# Mutations in a nanobody designed against a NifU C-terminal domain protein

The target was the NIF system FeS cluster assembly NifU C-terminal domain-containing protein from Hyphomicrobiales.

Target sequence: MTTLQRIRLIENAVEDMRSYLRADGGDCELVDVDGDQVHVKLSGACIGCQPASVTISGMRQKLNEATGLALRVLPVS

Starting nanobody, numbered sequentially rather than by an antibody scheme: QVQLQESGGGLVQPGGSLRLSCAASGSSISNLVLGWYRQDPGKGRELVALIDIYGEAHYAGSVKGRFTISRDNAKNTVYLEMSSLKPEDTAVYYCNAIAIENFRIAESFWGQGTQVTVSS

This is the structural model for those sequences.
């Protein structure tokens, strides 16, 4: 897999998450991919008033399921 | 259904250490996000530490650097190692296991709690 193919796969997976987040008044934006670290910006209302770490954990699970990769999700401000 | 049972609480002097254990039964914790919450009387439960299905830990600012959460999926158990304990850490500590679906808590399971008291 080329670096471009890898980045496109990650971009598509992050874009697919946005509909779920938007349903609860939130959103996410891919900021950067640095090796296995995927930096995302979360915005909008909290999901079900749950800790942000629960949301990040769910994003990581979905991202790795969709891409078949072993990625970390890191929030940026 | 998952049943959770905490142990390891007790009375300890300031600066001391304790190790809390949470044994799960009924089904495997391997696909569950695990956490420790604590509660003072008359207040809501506060997240202390959370560990995801891949083993990545997250901590409340007040305990970062002093507490360590870990999981042992083979033993169906989650741990909280507490060091440099302060009187402010006095609380009932609850083990929590959650299943996440569509970025939400789909199921949540709680233990009955174990008392930690930090007093001279």
């Amino acid at each position: 897999m080329t670096t471009l193919q890898r980045i496109r796969l990650i971009e598509n997976a992050v874009e697919d998450m946005r509909s779920y987040l938007r349903a609860d008044g939130g959103d996410c934006e891919l900021v950067d991919v640095d090796g296995d670290q995927v930096h995302v910006k979360l915005s909008g209302a909290c999901i079900g008033c749950q800790p942000a770490s629960v949301t990040i954990s769910g994003m990581r699970q979905k991202l790795n399921e969709a891409t078949g990769l072993a990625l970390r999700v890191l929030p940026v401000s | 259904q998952v049943q959770l049972q905490e142990s390891g609480g007790g009375l300890v002097q300031p600066g001391g250490s304790l190790r809390l254990s949470c044994a799960a039964s009924g089904s495997s914790i391997s696909n569950l996000v695990l956490g420790w919450y604590r509660q003072d009387p008359g207040k809501g439960r506060e997240l202390v530490a959370l560990i995801d299905i891949y083993g990545e830990a997250h901590y409340a600012g007040s305990v970062k650097g002093r507490f360590t959460i870990s999981r042992d999926n083979a033993k169906n158990t989650v741990y909280l190692e507490m060091s440099s304990l302060k009187p402010e850490d006095t609380a009932v500590y609850y083990c929590n296991a959650i299943a996440i679906e569509n970025f939400r808590i789909a199921e949540s399971f709680w233990g009955q709690g174990t008392q930690v008291t930090v007093s001279s």

All structures and binding outcomes described here came from computation, and none was measured experimentally.

## Trial 1: Tyr54Lys + Phe103Tyr + Ile105Val

In the binder's CDR2, Tyr54 lay against target Arg60 and Gln61. In CDR3, Phe103 sat among target Met17, Tyr20, Leu21, Gly58, Met59 and Lys62, while Ile105 grazed target Gln50 and Val54. Predicted binding was greatly reduced relative to the starting design. No reliable complex emerged, so contacts could not show which mutation was responsible.

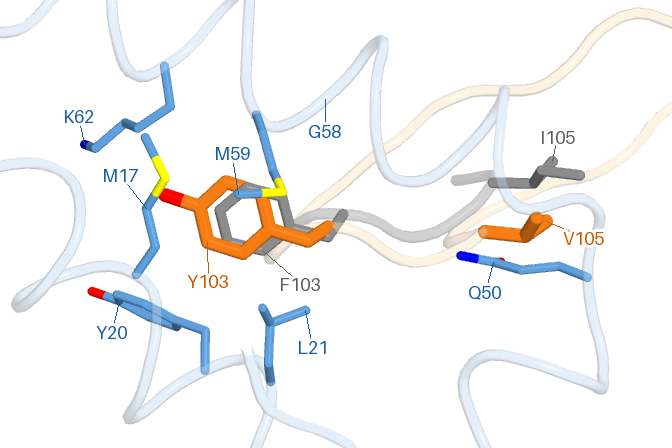
Phe103Tyr and Ile105Val near target Met17, Tyr20, Gln50 and Met59, with old side chains gray, new ones orange and target residues blue. Only one of the repeated predictions is pictured each time, with dashes for its possible hydrogen bonds; the text counts only contacts that most of the models share.

## Trial 2: Ile53Asn + Glu56Trp

In CDR2, Ile53 touched target Gln61, and Glu56 formed salt bridges with target Arg60 and Arg72. The pair was predicted to be very harmful. The binder could not be placed with confidence, perhaps because tryptophan cannot balance the arginines' charge, although Asn53 may also have contributed.

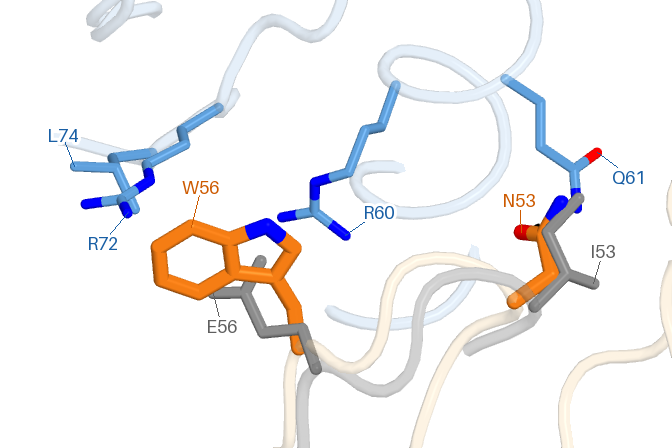
Glu56Trp and Ile53Asn beside target Arg60, Gln61, Arg72 and Leu74.

## Trial 3: Phe103Tyr + Arg104Asn

Binder Phe103 occupied the largely hydrophobic pocket between target helices, and its neighbour Arg104 paired with target Asp24 and touched target Ile47. Predicted binding was essentially unchanged, leaving the starting design as the running best. Tyr103 kept the pocket contacts, and Asn104 hydrogen-bonded to target Asp24 and Gln50, which may have offset the missing salt bridge.

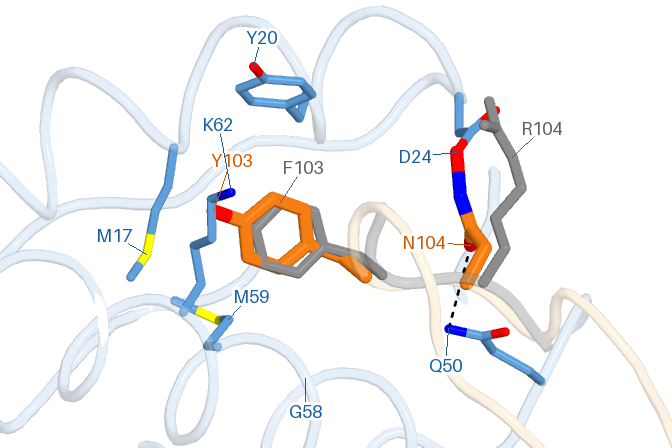
Phe103Tyr and Arg104Asn with target Tyr20, Asp24, Gln50 and Met59.

## Trial 4: Leu50Thr + His58Gln + Ile100Val

These binder residues faced the same target helix: Leu50 of CDR2 skimmed its Ser53, Val54 and Ser57, His58 of CDR2 rested on its Ser53, and Ile100 of CDR3 covered its Val54, Ser57 and Gly58. Predicted binding was sharply reduced. No dependable arrangement was found; smaller side chains at binder positions 50 and 100 might have covered the helix poorly.

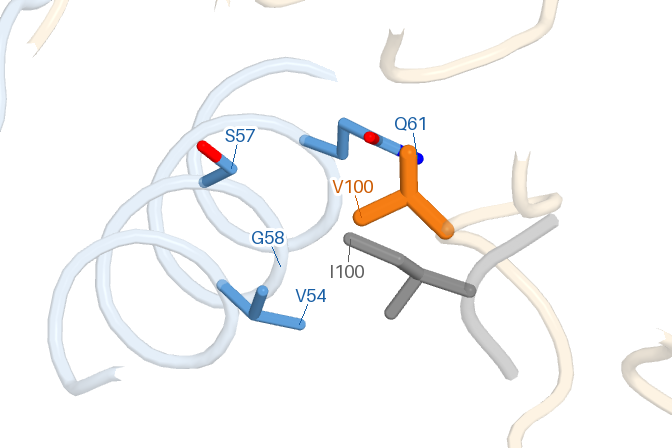
Ile100Val, overlaid on the earlier pose, with target Val54, Ser57, Gly58 and Gln61.

## Trial 5: His58Arg + Ile105Ala

Binder His58 contacted target Ser53, and binder Ile105 only brushed target Gln50 and Val54. Predicted binding was improved, and this variant became the running best. Arg58 kept the serine contact, reached target Ile56 and hydrogen-bonded to the backbone of target Val73. Ala105 made a backbone hydrogen bond to target Gln50, and binder Leu50 settled against target Val54. Both arginine's reach and alanine's compactness may have helped.

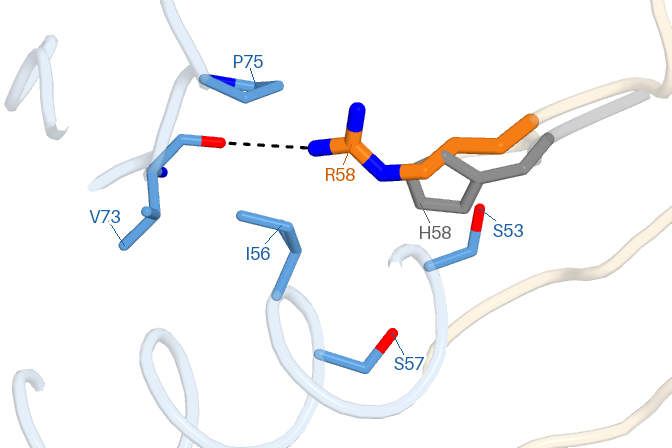
His58Arg with target Ser53, Ile56, Val73 and Pro75.

## Trial 6: Asp52Leu

Asp52 in CDR2 formed a salt bridge with target Arg60. Its replacement was predicted to be severely harmful, and no credible complex remained. Leucine is similar in size but uncharged, so the likely cause was the loss of an acidic partner for the arginine.

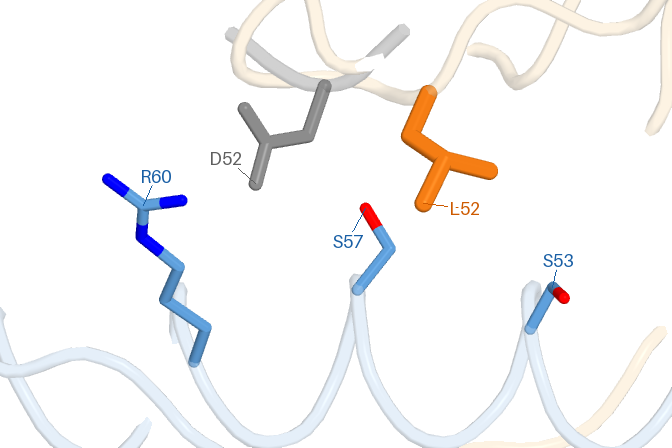
Asp52Leu beside target Ser53, Ser57 and Arg60.

## Trial 7: Gly55Asp + Arg58His

Gly55 in CDR2 had no consistent target contact, whereas binder Arg58 engaged target Ser53, Ile56 and Val73. Together the mutations reduced predicted binding. His58 touched only target Ser53, and Asp55 found no stable partner. This suggested that arginine's longer reach mattered, although replacing a flexible glycine could also have strained the loop.

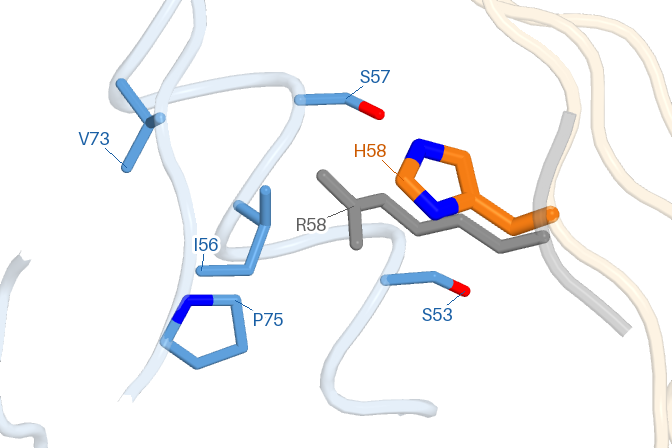
Arg58His with target Ser53, Ile56 and Val73.

## Trial 8: Phe103Val

Binder Phe103 filled the pocket around target Met17, Leu21 and Met59 and made a backbone hydrogen bond to target Gln50. The mutation was predicted to be helpful and was carried forward. Val103 touched the same pocket residues without that bond. Elsewhere, binder Asn102 gained a hydrogen bond to target Lys62 and binder Glu56 packed against target Arg72, while binder Ile100 lost its contact with target Val54. A smaller hydrophobic group may have let the loop seat more comfortably.

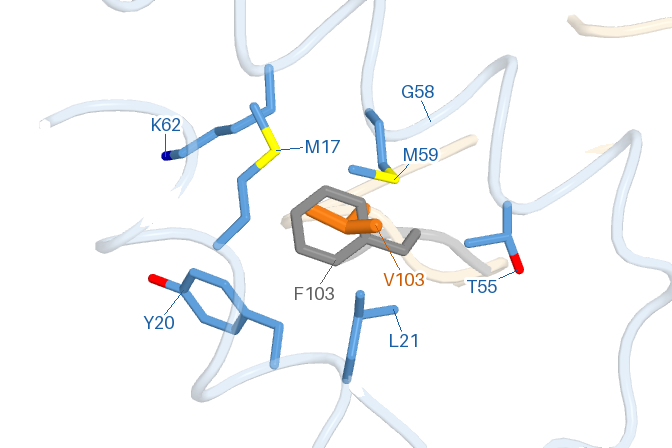
Phe103Val among target Met17, Tyr20, Leu21, Met59 and Lys62.

## Trial 9: Ile100Leu

In the running best, Ile100 lay over target Gly58. The exchange was predicted to be harmless, but offered no clear gain and was not kept. Leu100 added target Ser57, while packing lapsed between binder Glu56 and target Arg72 and between binder Val103 and target Tyr20. These shifts may have cancelled out.

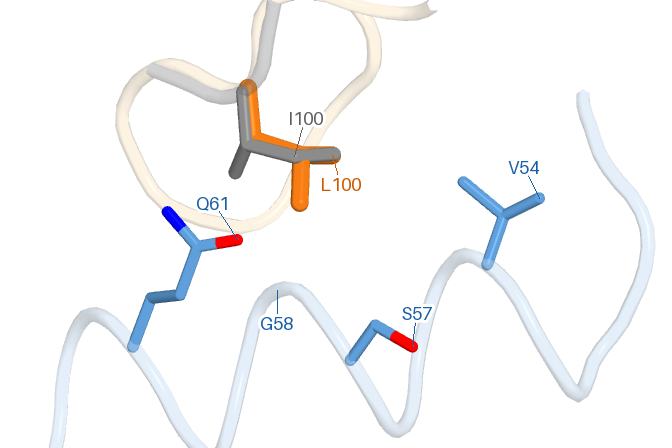
Ile100Leu with target Val54, Ser57, Gly58 and Gln61.

## Trial 10: Ile53Phe

Binder Ile53 leaned on target Gln61. With phenylalanine there, predicted binding was greatly reduced. The ring still touched the glutamine, and binder Glu56 lost its packing against target Arg72. Such small changes did not explain so large a drop, though the extra bulk may have disturbed CDR2.

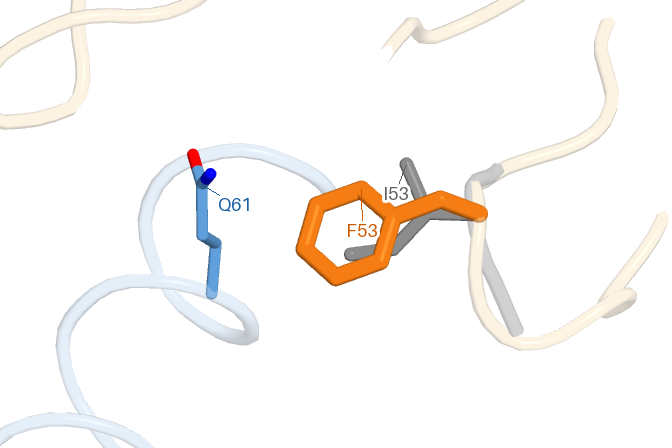
Ile53Phe beside target Gln61.

## Trial 11: Asn102Thr + Val103Asn + Arg104Met

In CDR3, Asn102 contacted target Tyr20 and Lys62, Val103 occupied the pocket, and Arg104 paired with target Asp24. The combination was predicted to be harmful. Thr102 scarcely reached its partners, Asn103 retained only target Tyr20, and binder Ala105 lost its backbone bond. Met104 made no salt bridge and instead touched target Met17, Tyr20, Met59 and Lys62. The loop apparently shifted to put methionine, rather than polar asparagine, in the pocket.

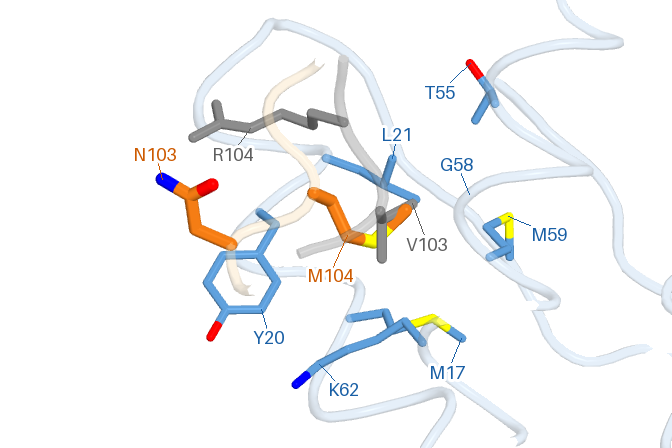
Val103Asn and Arg104Met, with the old binder overlaid on the new pose, near target Met17, Tyr20, Met59 and Lys62.

## Trial 12: Glu56Tyr + Asn102Trp

Binder Glu56 bridged target Arg60 and Arg72, while binder Asn102 touched target Tyr20 and hydrogen-bonded to target Lys62. Predicted binding was strongly reduced, and the binder's placement became uncertain. As in trial 2, an aromatic residue had replaced the acid, making lost charge pairing a plausible cause, though neither trial isolated it.

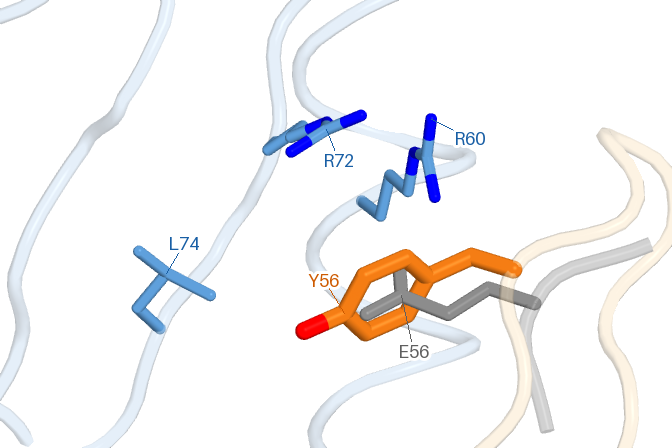
Glu56Tyr with target Arg60, Arg72 and Leu74.

## Trial 13: Ile53Tyr + Tyr54Gln + Asn102Val

Binder Ile53 met target Gln61, binder Tyr54 rested on target Arg60 and hydrogen-bonded to target Asn64, and binder Asn102 engaged target Tyr20 and Lys62. These mutations were predicted to be very harmful, yielding no trustworthy structure. A ring at position 53 had already fared badly alone, and valine's side chain cannot hydrogen-bond, so several penalties may have combined.

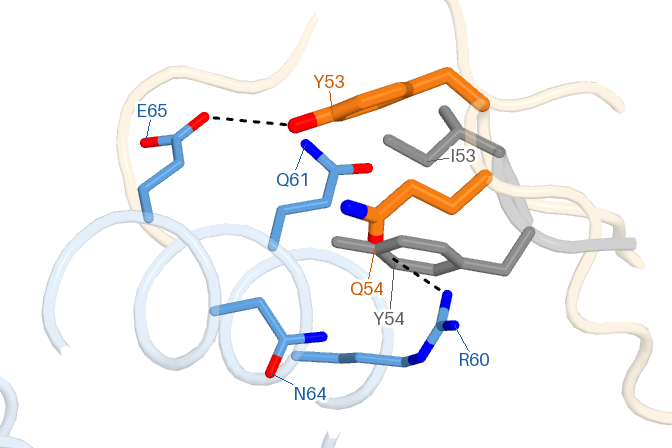
Tyr54Gln and Ile53Tyr near target Arg60, Gln61, Asn64 and Glu65.

## Trial 14: Ala105Tyr

Ala105 in CDR3 held target Gln50 through a backbone hydrogen bond. Predicted binding was reduced by the mutation. Tyr105 kept the bond and added packing against the glutamine, but binder Val103 lost contact with target Gly58. The ring may have gained its contact at the expense of the fit in the pocket.

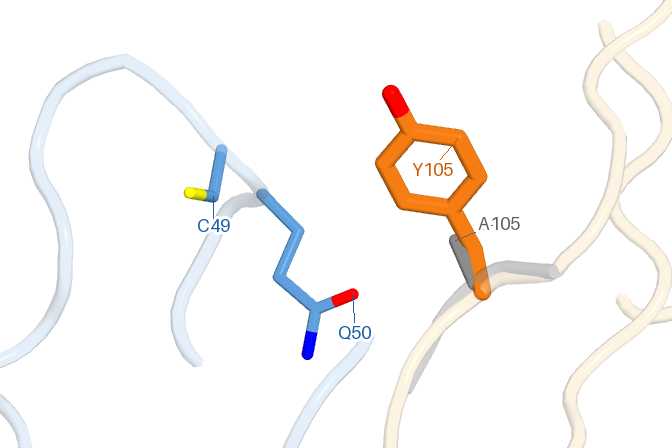
Ala105Tyr beside target Cys49 and Gln50.

## Trial 15: Arg58Thr

Binder Arg58 lay against target Ser53 and bonded to the backbone of target Val73. Threonine was predicted to be harmful here. It only grazed the serine and was probably too short to reach that backbone. Binder Leu50 and Glu56 also lost packing against target Ser53 and Arg72, respectively, although binder Arg104 gained contact with target Tyr20.

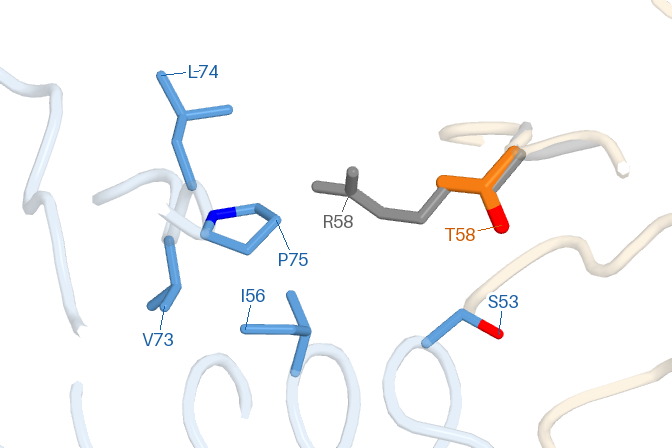
Arg58Thr with target Ser53, Ile56, Val73 and Pro75.

## Trial 16: Ala99Arg + Ile100Leu + Arg104Lys

Within CDR3, Ala99 had no persistent target contact, Ile100 touched target Gly58, and Arg104 paired with target Asp24. Predicted binding was improved, and all three mutations entered the running best. Leu100 spanned target Ser57, Gly58 and Gln61. Lys104 preserved the salt bridge, packed against target Tyr20 and hydrogen-bonded to its backbone, while Arg99 found no steady partner. The packing lost in trial 9 was lost again. Because Ile100Leu alone had been neutral, the gain probably involved Lys104, an indirect effect of Arg99, or the combination.

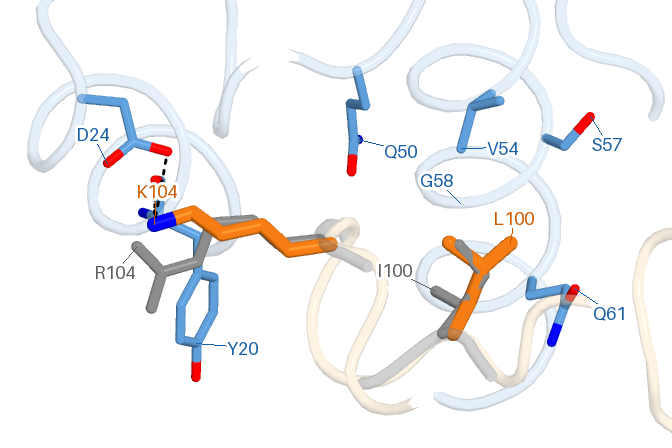
Arg104Lys and Ile100Leu with target Tyr20, Asp24, Ser57, Gly58 and Gln61.

## Trial 17: Ile53Arg + Leu100His + Ala105Leu

Binder Ile53 and Leu100 both touched target Gln61, the leucine also covering target Ser57 and Gly58, and binder Ala105 bonded to target Gln50. The result was a large reduction in predicted binding, with no well-defined complex. Polar groups at two packing positions, or extra bulk at position 105, could have been responsible.

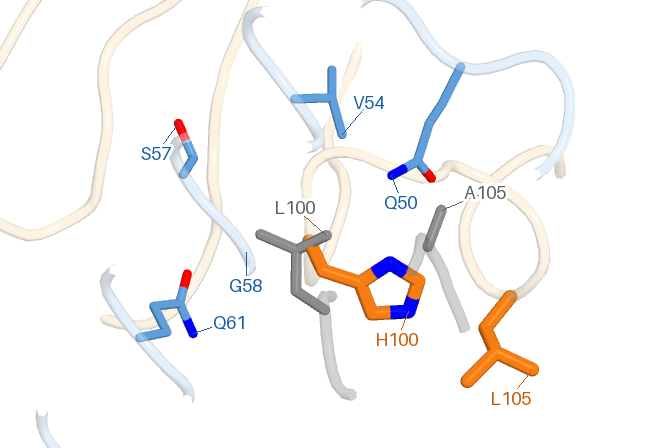
Leu100His and Ala105Leu, overlaid on the earlier pose, near target Gln50, Ser57, Gly58 and Gln61.

## Trial 18: Val103Ser

Binder Val103 sat among target Met17, Leu21, Gly58, Met59 and Lys62, by now with a backbone hydrogen bond to target Gln50. This single mutation was predicted to be highly harmful, and the binder could no longer be positioned reliably. Serine was probably too small and polar for a pocket lined with methionine and leucine.

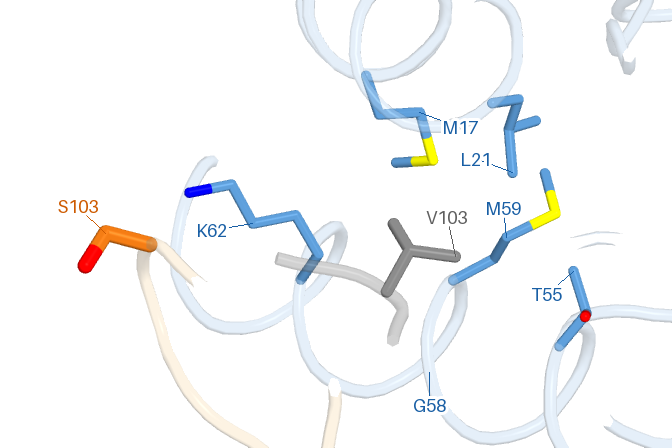
Val103Ser, overlaid on the earlier pose, among target Met17, Leu21, Gly58 and Met59.

## Trial 19: Leu100Ile + Val103Phe + Ala105Ile

These mutations restored the binder's starting residues where Leu100 covered the target helix, Val103 filled the pocket and Ala105 bonded to target Gln50. Predicted binding was greatly reduced. Ile100 traded target Gln61 for Val54, Phe103 added target Tyr20, and Ile105 kept the backbone bond. Binder Lys104 gained packing against target Asp24, but binder Tyr54, Asn102 and Lys104 lost their hydrogen bonds to target Asn64, Lys62 and Tyr20, respectively. A bulkier CDR3 may have pushed these polar partners out of alignment.

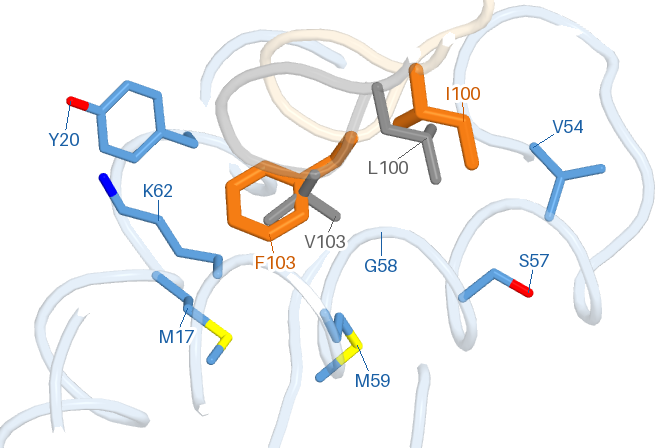
Val103Phe and Leu100Ile with target Met17, Tyr20, Val54, Gly58 and Lys62.

## His58Arg + Ala99Arg + Ile100Leu + Phe103Val + Arg104Lys + Ile105Ala

The best design overall came from trial 16 and included the mutations from trials 5 and 8. Its interface was modelled with confidence, and its predicted binding was greatly improved over the start.

Final sequence: QVQLQESGGGLVQPGGSLRLSCAASGSSISNLVLGWYRQDPGKGRELVALIDIYGEARYAGSVKGRFTISRDNAKNTVYLEMSSLKPEDTAVYYCNAIRLENVKAAESFWGQGTQVTVSS

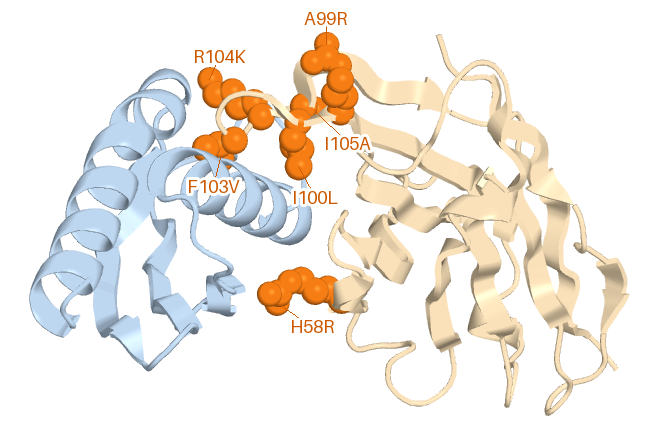
The whole final complex, with the target pale blue, the binder pale orange and side chains that differ from the start as orange spheres.

In CDR2, the predictions favored acids facing the target's arginines: Asp52 for target Arg60 and, on less direct evidence, Glu56 for target Arg60 and Arg72. They preferred isoleucine to an aromatic ring at binder position 53, and at 58 an arginine long enough to reach the backbone of target Val73. Binder Tyr54 remained against target Arg60 and Asn64, though it was never changed alone.

In CDR3, they favored a compact hydrophobic residue at 103, where valine outperformed both phenylalanine and serine, and a small residue at 105. The best design also had aliphatic Leu100 on the target helix, Asn102 bonded to target Lys62 and Lys104 paired with target Asp24, although their separate benefits were not established. Likewise untested individually were binder Leu50 and Ile98 against target Val54, and framework Tyr37 and Leu47 against target Pro51.

Overall, the predictions favored keeping the CDR2 charges and a closely fitted CDR3, and avoiding loss of the acids, a shorter side chain at binder position 58, a polar one such as serine at 103, and added bulk at 53 or 105.